The target is a response regulator transcription factor from Actinomycetes, possibly a single domain of it.

Target sequence: MTERLMDLVSTGRATASPDPRLDRLSEREVEVLTRVGLGETNDEIASALHLSPATARTYVSRILAKLSARDRPELVVIAHRSGLVR

Starting nanobody, numbered sequentially like the target: QVQLVESGGGSVQAGGSLRLSCAASGSIYEIIVMGWFRQAPGKEREGVAALLVPLGRTYYANSVKGRFTVSLDNAKNTVYLQMNSLKPEDTALYYCAAALLYSGENFSPSKYDYWGQGTQVTVSA

All structures and binding outcomes here come from a predictive model, not from measurement.

What does G104M, in the binder's CDR3, do to the starting design?

Result: It is predicted to improve binding greatly and becomes the working design. Gly104 only grazes the target's Glu31, whereas Met104 lies against Glu27, Arg28 and Glu31 and makes a backbone hydrogen bond with Glu31. The binder settles differently: its Ser103 gains a hydrogen bond to Glu31, and its Leu101 loosens from the target's Leu38. Methionine's flexible, nonpolar chain probably suits the carbon-rich stems of these charged helix residues.

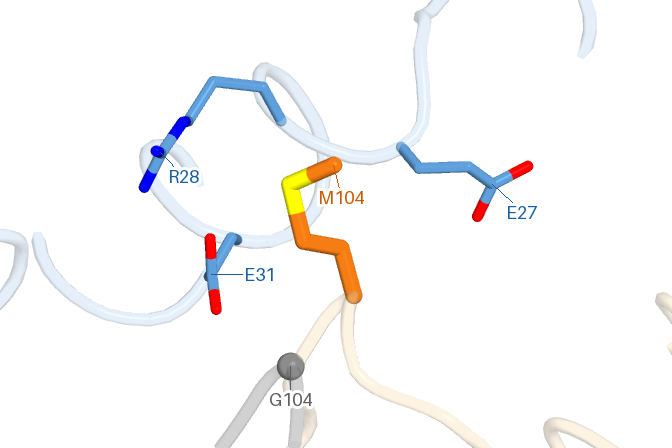
G104M beside the target's Glu27, Arg28 and Glu31, with the old side chain in gray, the new one in orange and target residues in blue. Each close-up shows one of several predicted models, with close polar atoms joined by dashes; the text follows the consensus of the predictions, so the two can differ.

How does the working design respond to Y59K in CDR2?

Result: The model finds it more likely to bind, and Lys59 is carried forward. Tyr59 rests against the target's Glu27 and hydrogen-bonds to it; Lys59 forms a salt bridge there instead. As the binder repositions, its Arg57 gives up its own bridge to Glu27, and its Leu55 leaves the target's Val30. Position 59 may simply be the better place from which to pair with this acid.

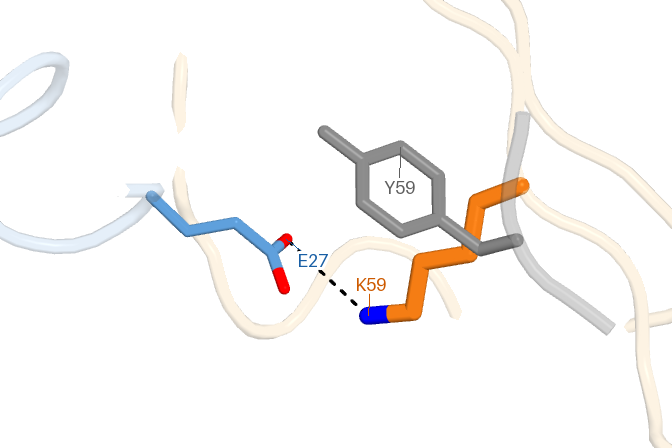
Y59K next to the target's Glu27.

What follows from the CDR2 substitution G56E?

Result: Binding is predicted to be impaired, so Gly56 stays. The glycine brushes the target's Thr15, while Glu56, in an altered pose, lies against Thr2 and Arg4. These new contacts do not explain the loss, though the loop may depend on backbone angles that glycine adopts most easily.

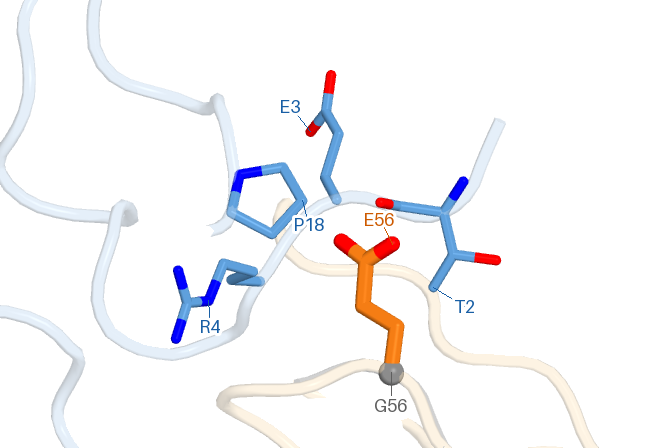
G56E near the target's Thr2, Glu3, Arg4 and Pro18, with the old binder overlaid on the new pose.

How does a design with both G56S and R57A in CDR2 fare?

Result: It is far less likely to bind, by the model, and is dropped. No reliable arrangement of the complex emerges. In the working design, Arg57 hydrogen-bonds to the backbone of the target's Leu22 and Leu25, which alanine's side chain cannot do. The flexible Gly56 is lost too, so either substitution could be responsible.

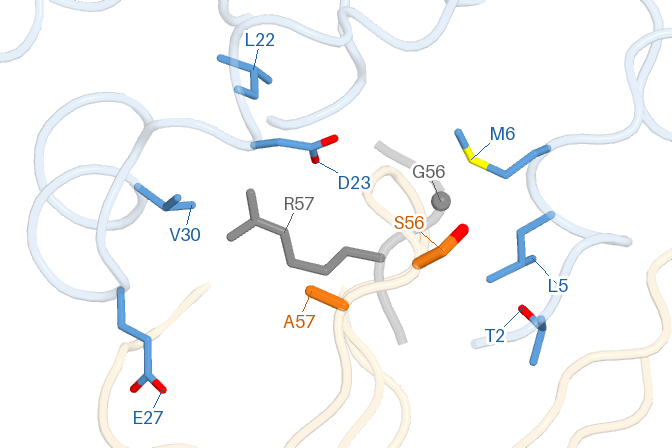
G56S and R57A, with target residues including Leu22, Asp23 and Glu27.

What is the effect of L55F in CDR2?

Result: It is predicted to impair binding severely, and Leu55 is retained. Leucine nestles against the target's Leu22 and Leu84, but with phenylalanine the model cannot place the binder with any certainty. Both side chains are hydrophobic, so the flat, larger ring probably has the wrong shape for this patch.

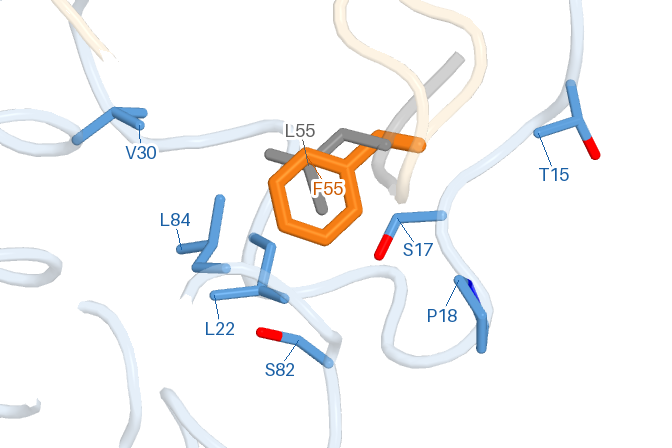
L55F overlaid on the earlier pose, near the target's Leu22, Val30 and Leu84.

And P54H, one position earlier in the loop?

Result: Predicted binding is about unchanged, and the working design keeps Pro54. Proline sits against the target's Gly83 and Leu84. Histidine contacts Gly83, Met6 and Ala16 and hydrogen-bonds to the backbone of Asp7. The binder's Ala24, Ile28 and Tyr29 also gain contacts near the target's N-terminus. That segment may be mobile, so holding it could cost as much as it returns.

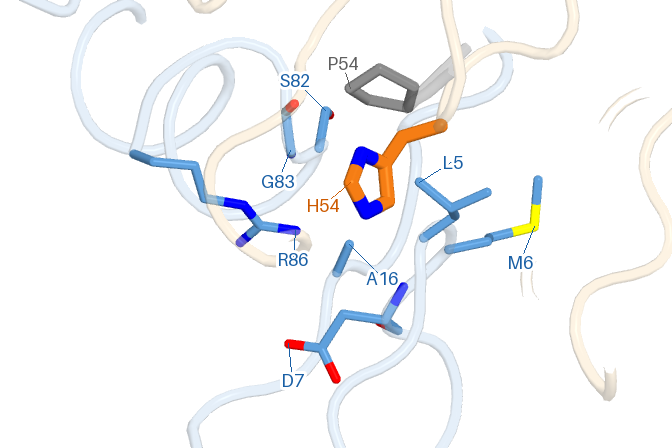
P54H among the target's Met6, Asp7, Ala16 and Gly83, with the old binder overlaid on the new pose.

What happens when L55A is combined with R57G in CDR2?

Result: The model rates binding as much less likely, and neither substitution is kept. It finds no dependable docking. The pair removes both the leucine that covers the target's Leu22 and Leu84 and the arginine that bonds to the backbone of Leu22 and Leu25. Their shares of the loss cannot be separated.

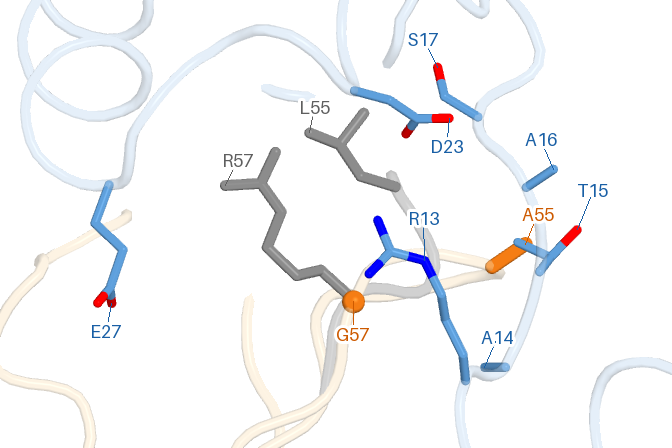
L55A and R57G overlaid on the earlier pose, with target residues including Thr15, Asp23 and Glu27.

How do L52P and T58Y, also in CDR2, act together?

Result: They are predicted to impair binding and are set aside. Leu52 lightly touches the target's Val30 and Leu84, whereas Pro52 has no lasting contact, nor does either residue at position 58. The binder moves, bringing its Leu101 against the target's Thr34. Proline's restricted backbone or tyrosine's bulk might reshape the loop.

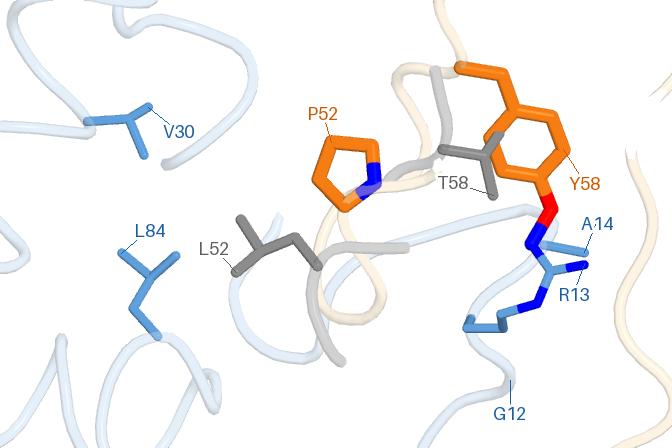
L52P and T58Y, with target residues including Val30 and Leu84.

What does the model make of Y102D in CDR3?

Result: This design is far less likely to bind, so Tyr102 remains. Tyrosine hydrogen-bonds to the target's Glu27 and lays its ring against Val30 and Glu31. With aspartate, the complex is left uncertain. Losing the ring and putting a negative charge beside the glutamates are both plausible causes.

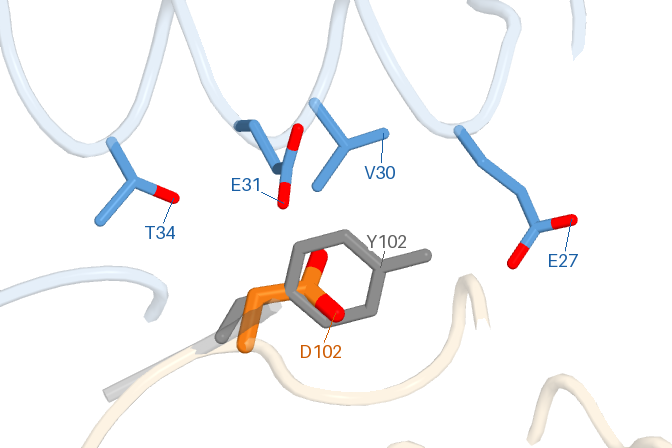
Y102D overlaid on the earlier pose, beside the target's Glu27, Val30, Glu31 and Thr34.

Where does L51K, at the start of CDR2, leave the design?

Result: It is about as likely to bind as before, by the model, and is not adopted. The binder's placement changes, but neither Leu51 nor Lys51 keeps in touch with the target. The added charge apparently has no partner there.

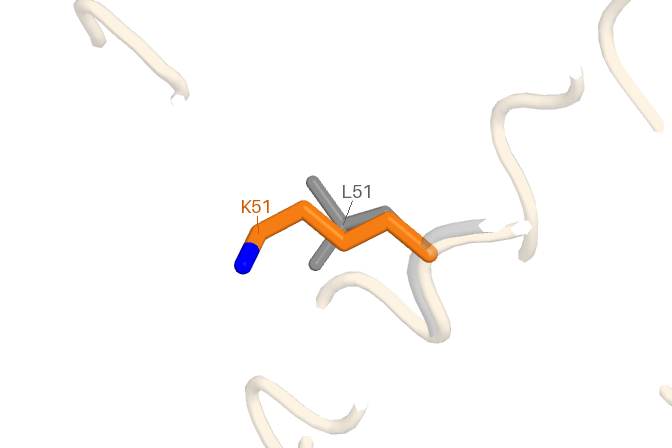
L51K with the old binder overlaid on the new pose and no target residue near enough to draw.

What comes of L55T in CDR2?

Result: A large loss of binding is predicted, and Leu55 stays. Threonine still meets the target's Leu22 but, unlike leucine, misses Leu84. Since both this shorter, more polar residue and the bulkier phenylalanine do poorly, the patch seems to need a nonpolar side chain of about leucine's size and shape.

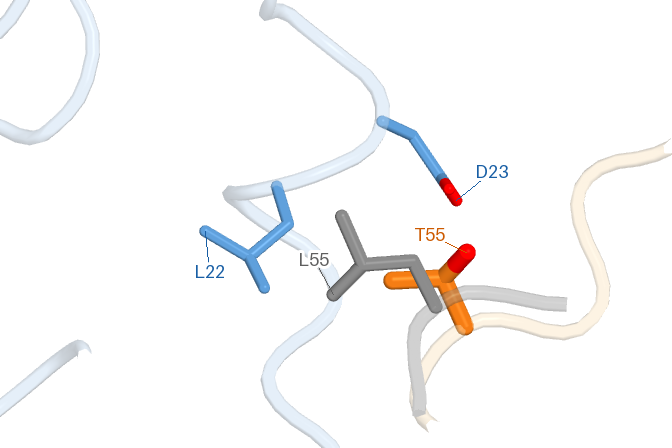
L55T near the target's Leu22 and Asp23, with the old binder overlaid on the new pose.

How does pairing K59L in CDR2 with S103G in CDR3 turn out?

Result: The pair is predicted to impair binding sharply and is discarded. The model reaches no trustworthy complex. Leucine cannot make Lys59's salt bridge with the target's Glu27, and glycine lacks the hydroxyl of Ser103, which hydrogen-bonds to Glu31. Either loss, or both, could matter.

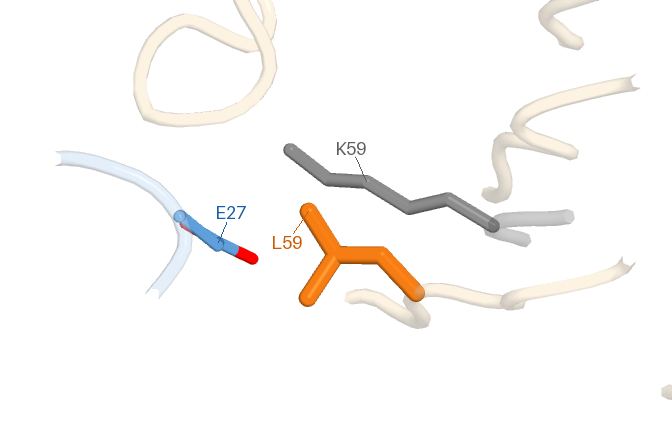
K59L beside the target's Glu27.

What does M104K do in CDR3?

Result: It makes binding far less likely in the model, so Met104 is kept. Methionine spans the target's Glu27, Arg28 and Glu31, while the lysine design has no well-defined placement. Although the glutamates might seem to invite a positive charge, lysine could be repelled by Arg28 or be costly to shield from water.

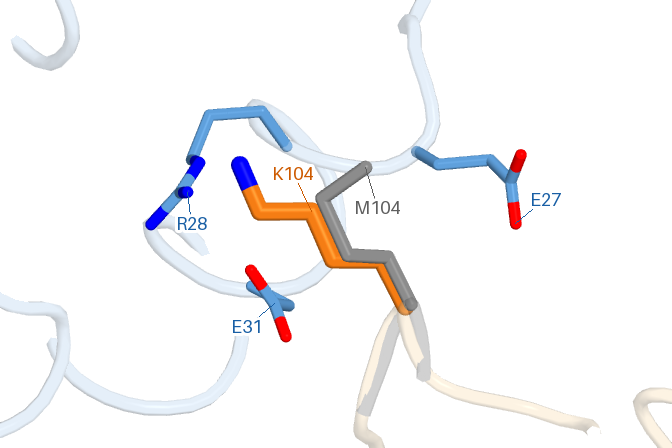
M104K overlaid on the earlier pose, with the target's Glu27, Arg28 and Glu31.

What about I32L in CDR1 together with L101I in CDR3?

Result: Predicted binding is greatly impaired, and the working design stands. Ile32 sits firmly against the target's Leu84, but Leu32 only skims Gly83 and Leu84. Leu101 brushes the target's Thr34, Arg35 and Leu38, and Ile101 just Leu38. These swaps merely move a side-chain branch, which suggests that shape matters at one or both positions.

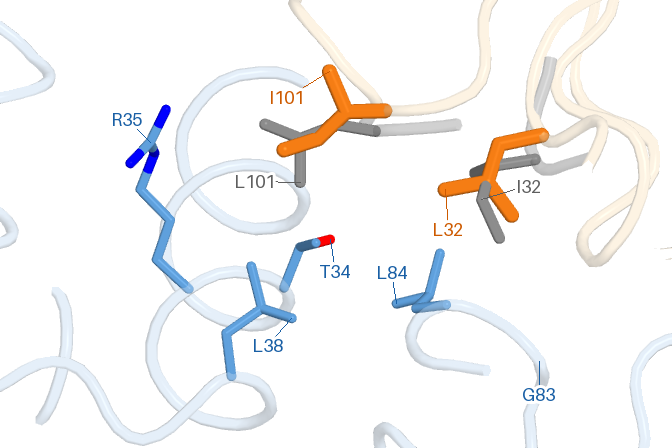
I32L and L101I, with the target's Thr34, Arg35, Leu38, Gly83 and Leu84.

How does the design fare with Y102W in CDR3?

Result: By the model, it is much less likely to bind, and tyrosine is retained. Trp102 still covers the target's Val30 and Glu31, and it also lies against Glu27, now hydrogen-bonding to that residue's backbone. Such similar contacts hardly explain so large a drop; tyrosine's hydroxyl and smaller ring may simply fit better.

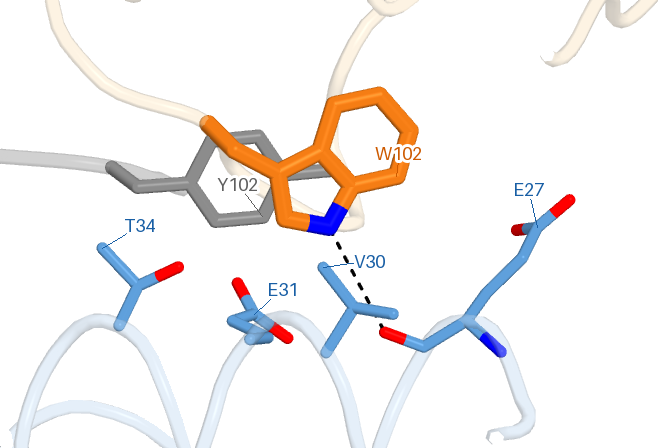
Y102W against the target's Glu27, Val30, Glu31 and Thr34.

What is the outcome of E105R with F107L, further along CDR3?

Result: They are predicted to improve binding, and both join the working design. Glu105 grazes the target's Glu31, while Arg105 makes no persistent contact, and neither does Phe107 or Leu107. Direct contacts therefore do not account for the gain. Removing an acid near Glu31 may ease repulsion, or Leu107 may help the loop settle, but neither substitution is tested alone.

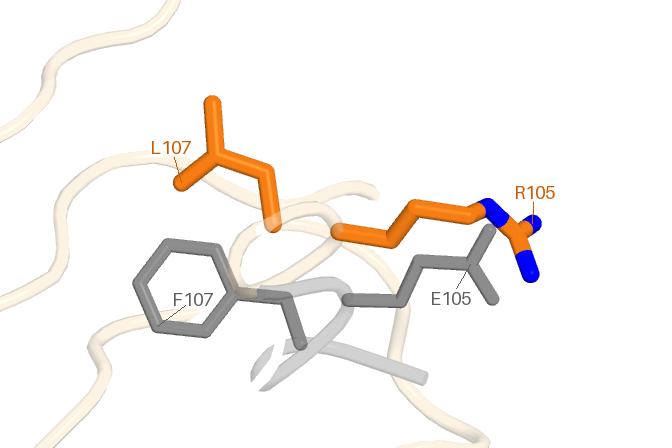
E105R and F107L, with no target residue close enough to draw.

How does Y102R in CDR3 compare with this working design?

Result: It is predicted to impair binding heavily and is not kept. Tyrosine's contacts with the target's Glu27, Val30 and Glu31 give way to an uncertain complex, even though arginine could pair with the acids. With aspartate and tryptophan also doing badly, the site appears to select for tyrosine's particular ring and hydroxyl.

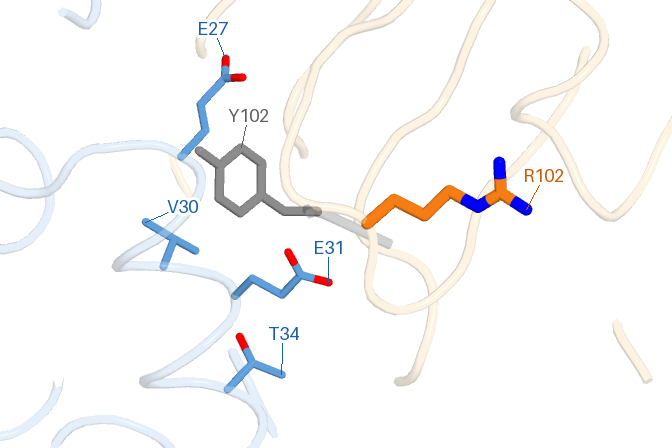
Y102R with the target's Glu27, Val30, Glu31 and Thr34.

What do P54K and R57V do together in CDR2?

Result: The model judges binding far less likely, and both are dropped. It cannot settle on a placement. Pro54 contacts the target's Gly83, and valine's side chain cannot reproduce Arg57's bonds to the backbone of Leu22 and Leu25. Every design lacking Arg57 does poorly, which points to the arginine, but each carries another substitution too.

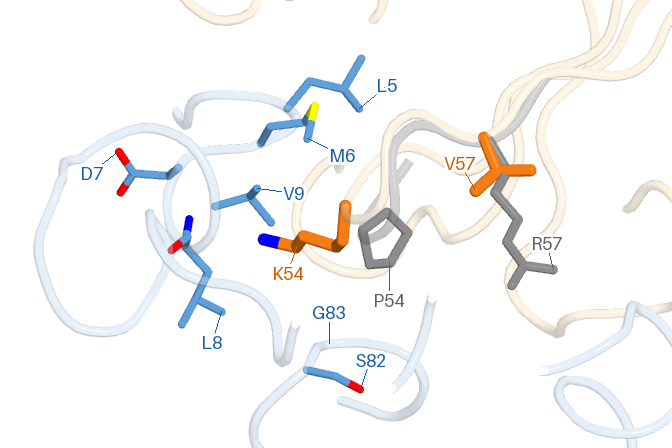
P54K and R57V overlaid on the earlier pose, with target residues including Met6, Ser82 and Gly83.

The best design overall carries Y59K, G104M, E105R and F107L. It has a confidently modelled interface and is predicted to bind far better than the starting design.

Final sequence: QVQLVESGGGSVQAGGSLRLSCAASGSIYEIIVMGWFRQAPGKEREGVAALLVPLGRTKYANSVKGRFTVSLDNAKNTVYLQMNSLKPEDTALYYCAAALLYSMRNLSPSKYDYWGQGTQVTVSA

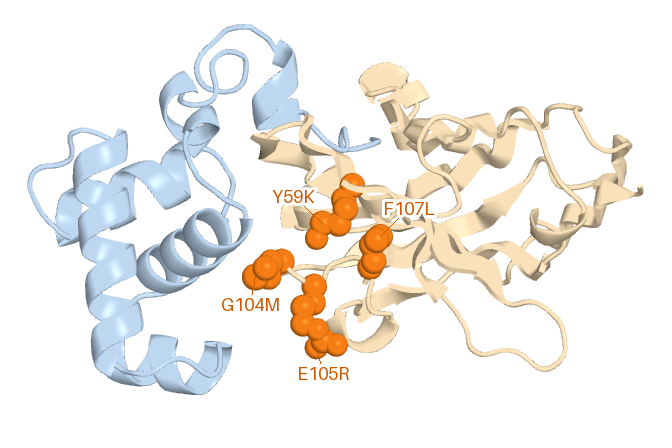
The final complex, with the target in pale blue, the binder in pale orange and the side chains changed from the start as orange spheres.

The predictions favor a binder that grips the target's helix from Glu27 to Glu31 with Tyr102, an uncharged, flexible Met104 and a salt bridge from Lys59, probably aided by Ser103's hydrogen bond. Beside it, they favor leucine at binder position 55, facing the target's Leu84, and glycine at 56. With less certainty, they favor Arg57 for the backbone of the target's Leu22 and Leu25, and Arg105 with Leu107. The binder's CDR1 and framework also meet the target's Glu3 to Met6, but extra contacts in that region bring no predicted gain.

The model argues against charge or a larger ring at binder position 102, lysine at 104, glutamate at 56, and phenylalanine or threonine at 55. Around the target's glutamates, it favors positive charge only where well placed, as at binder position 59.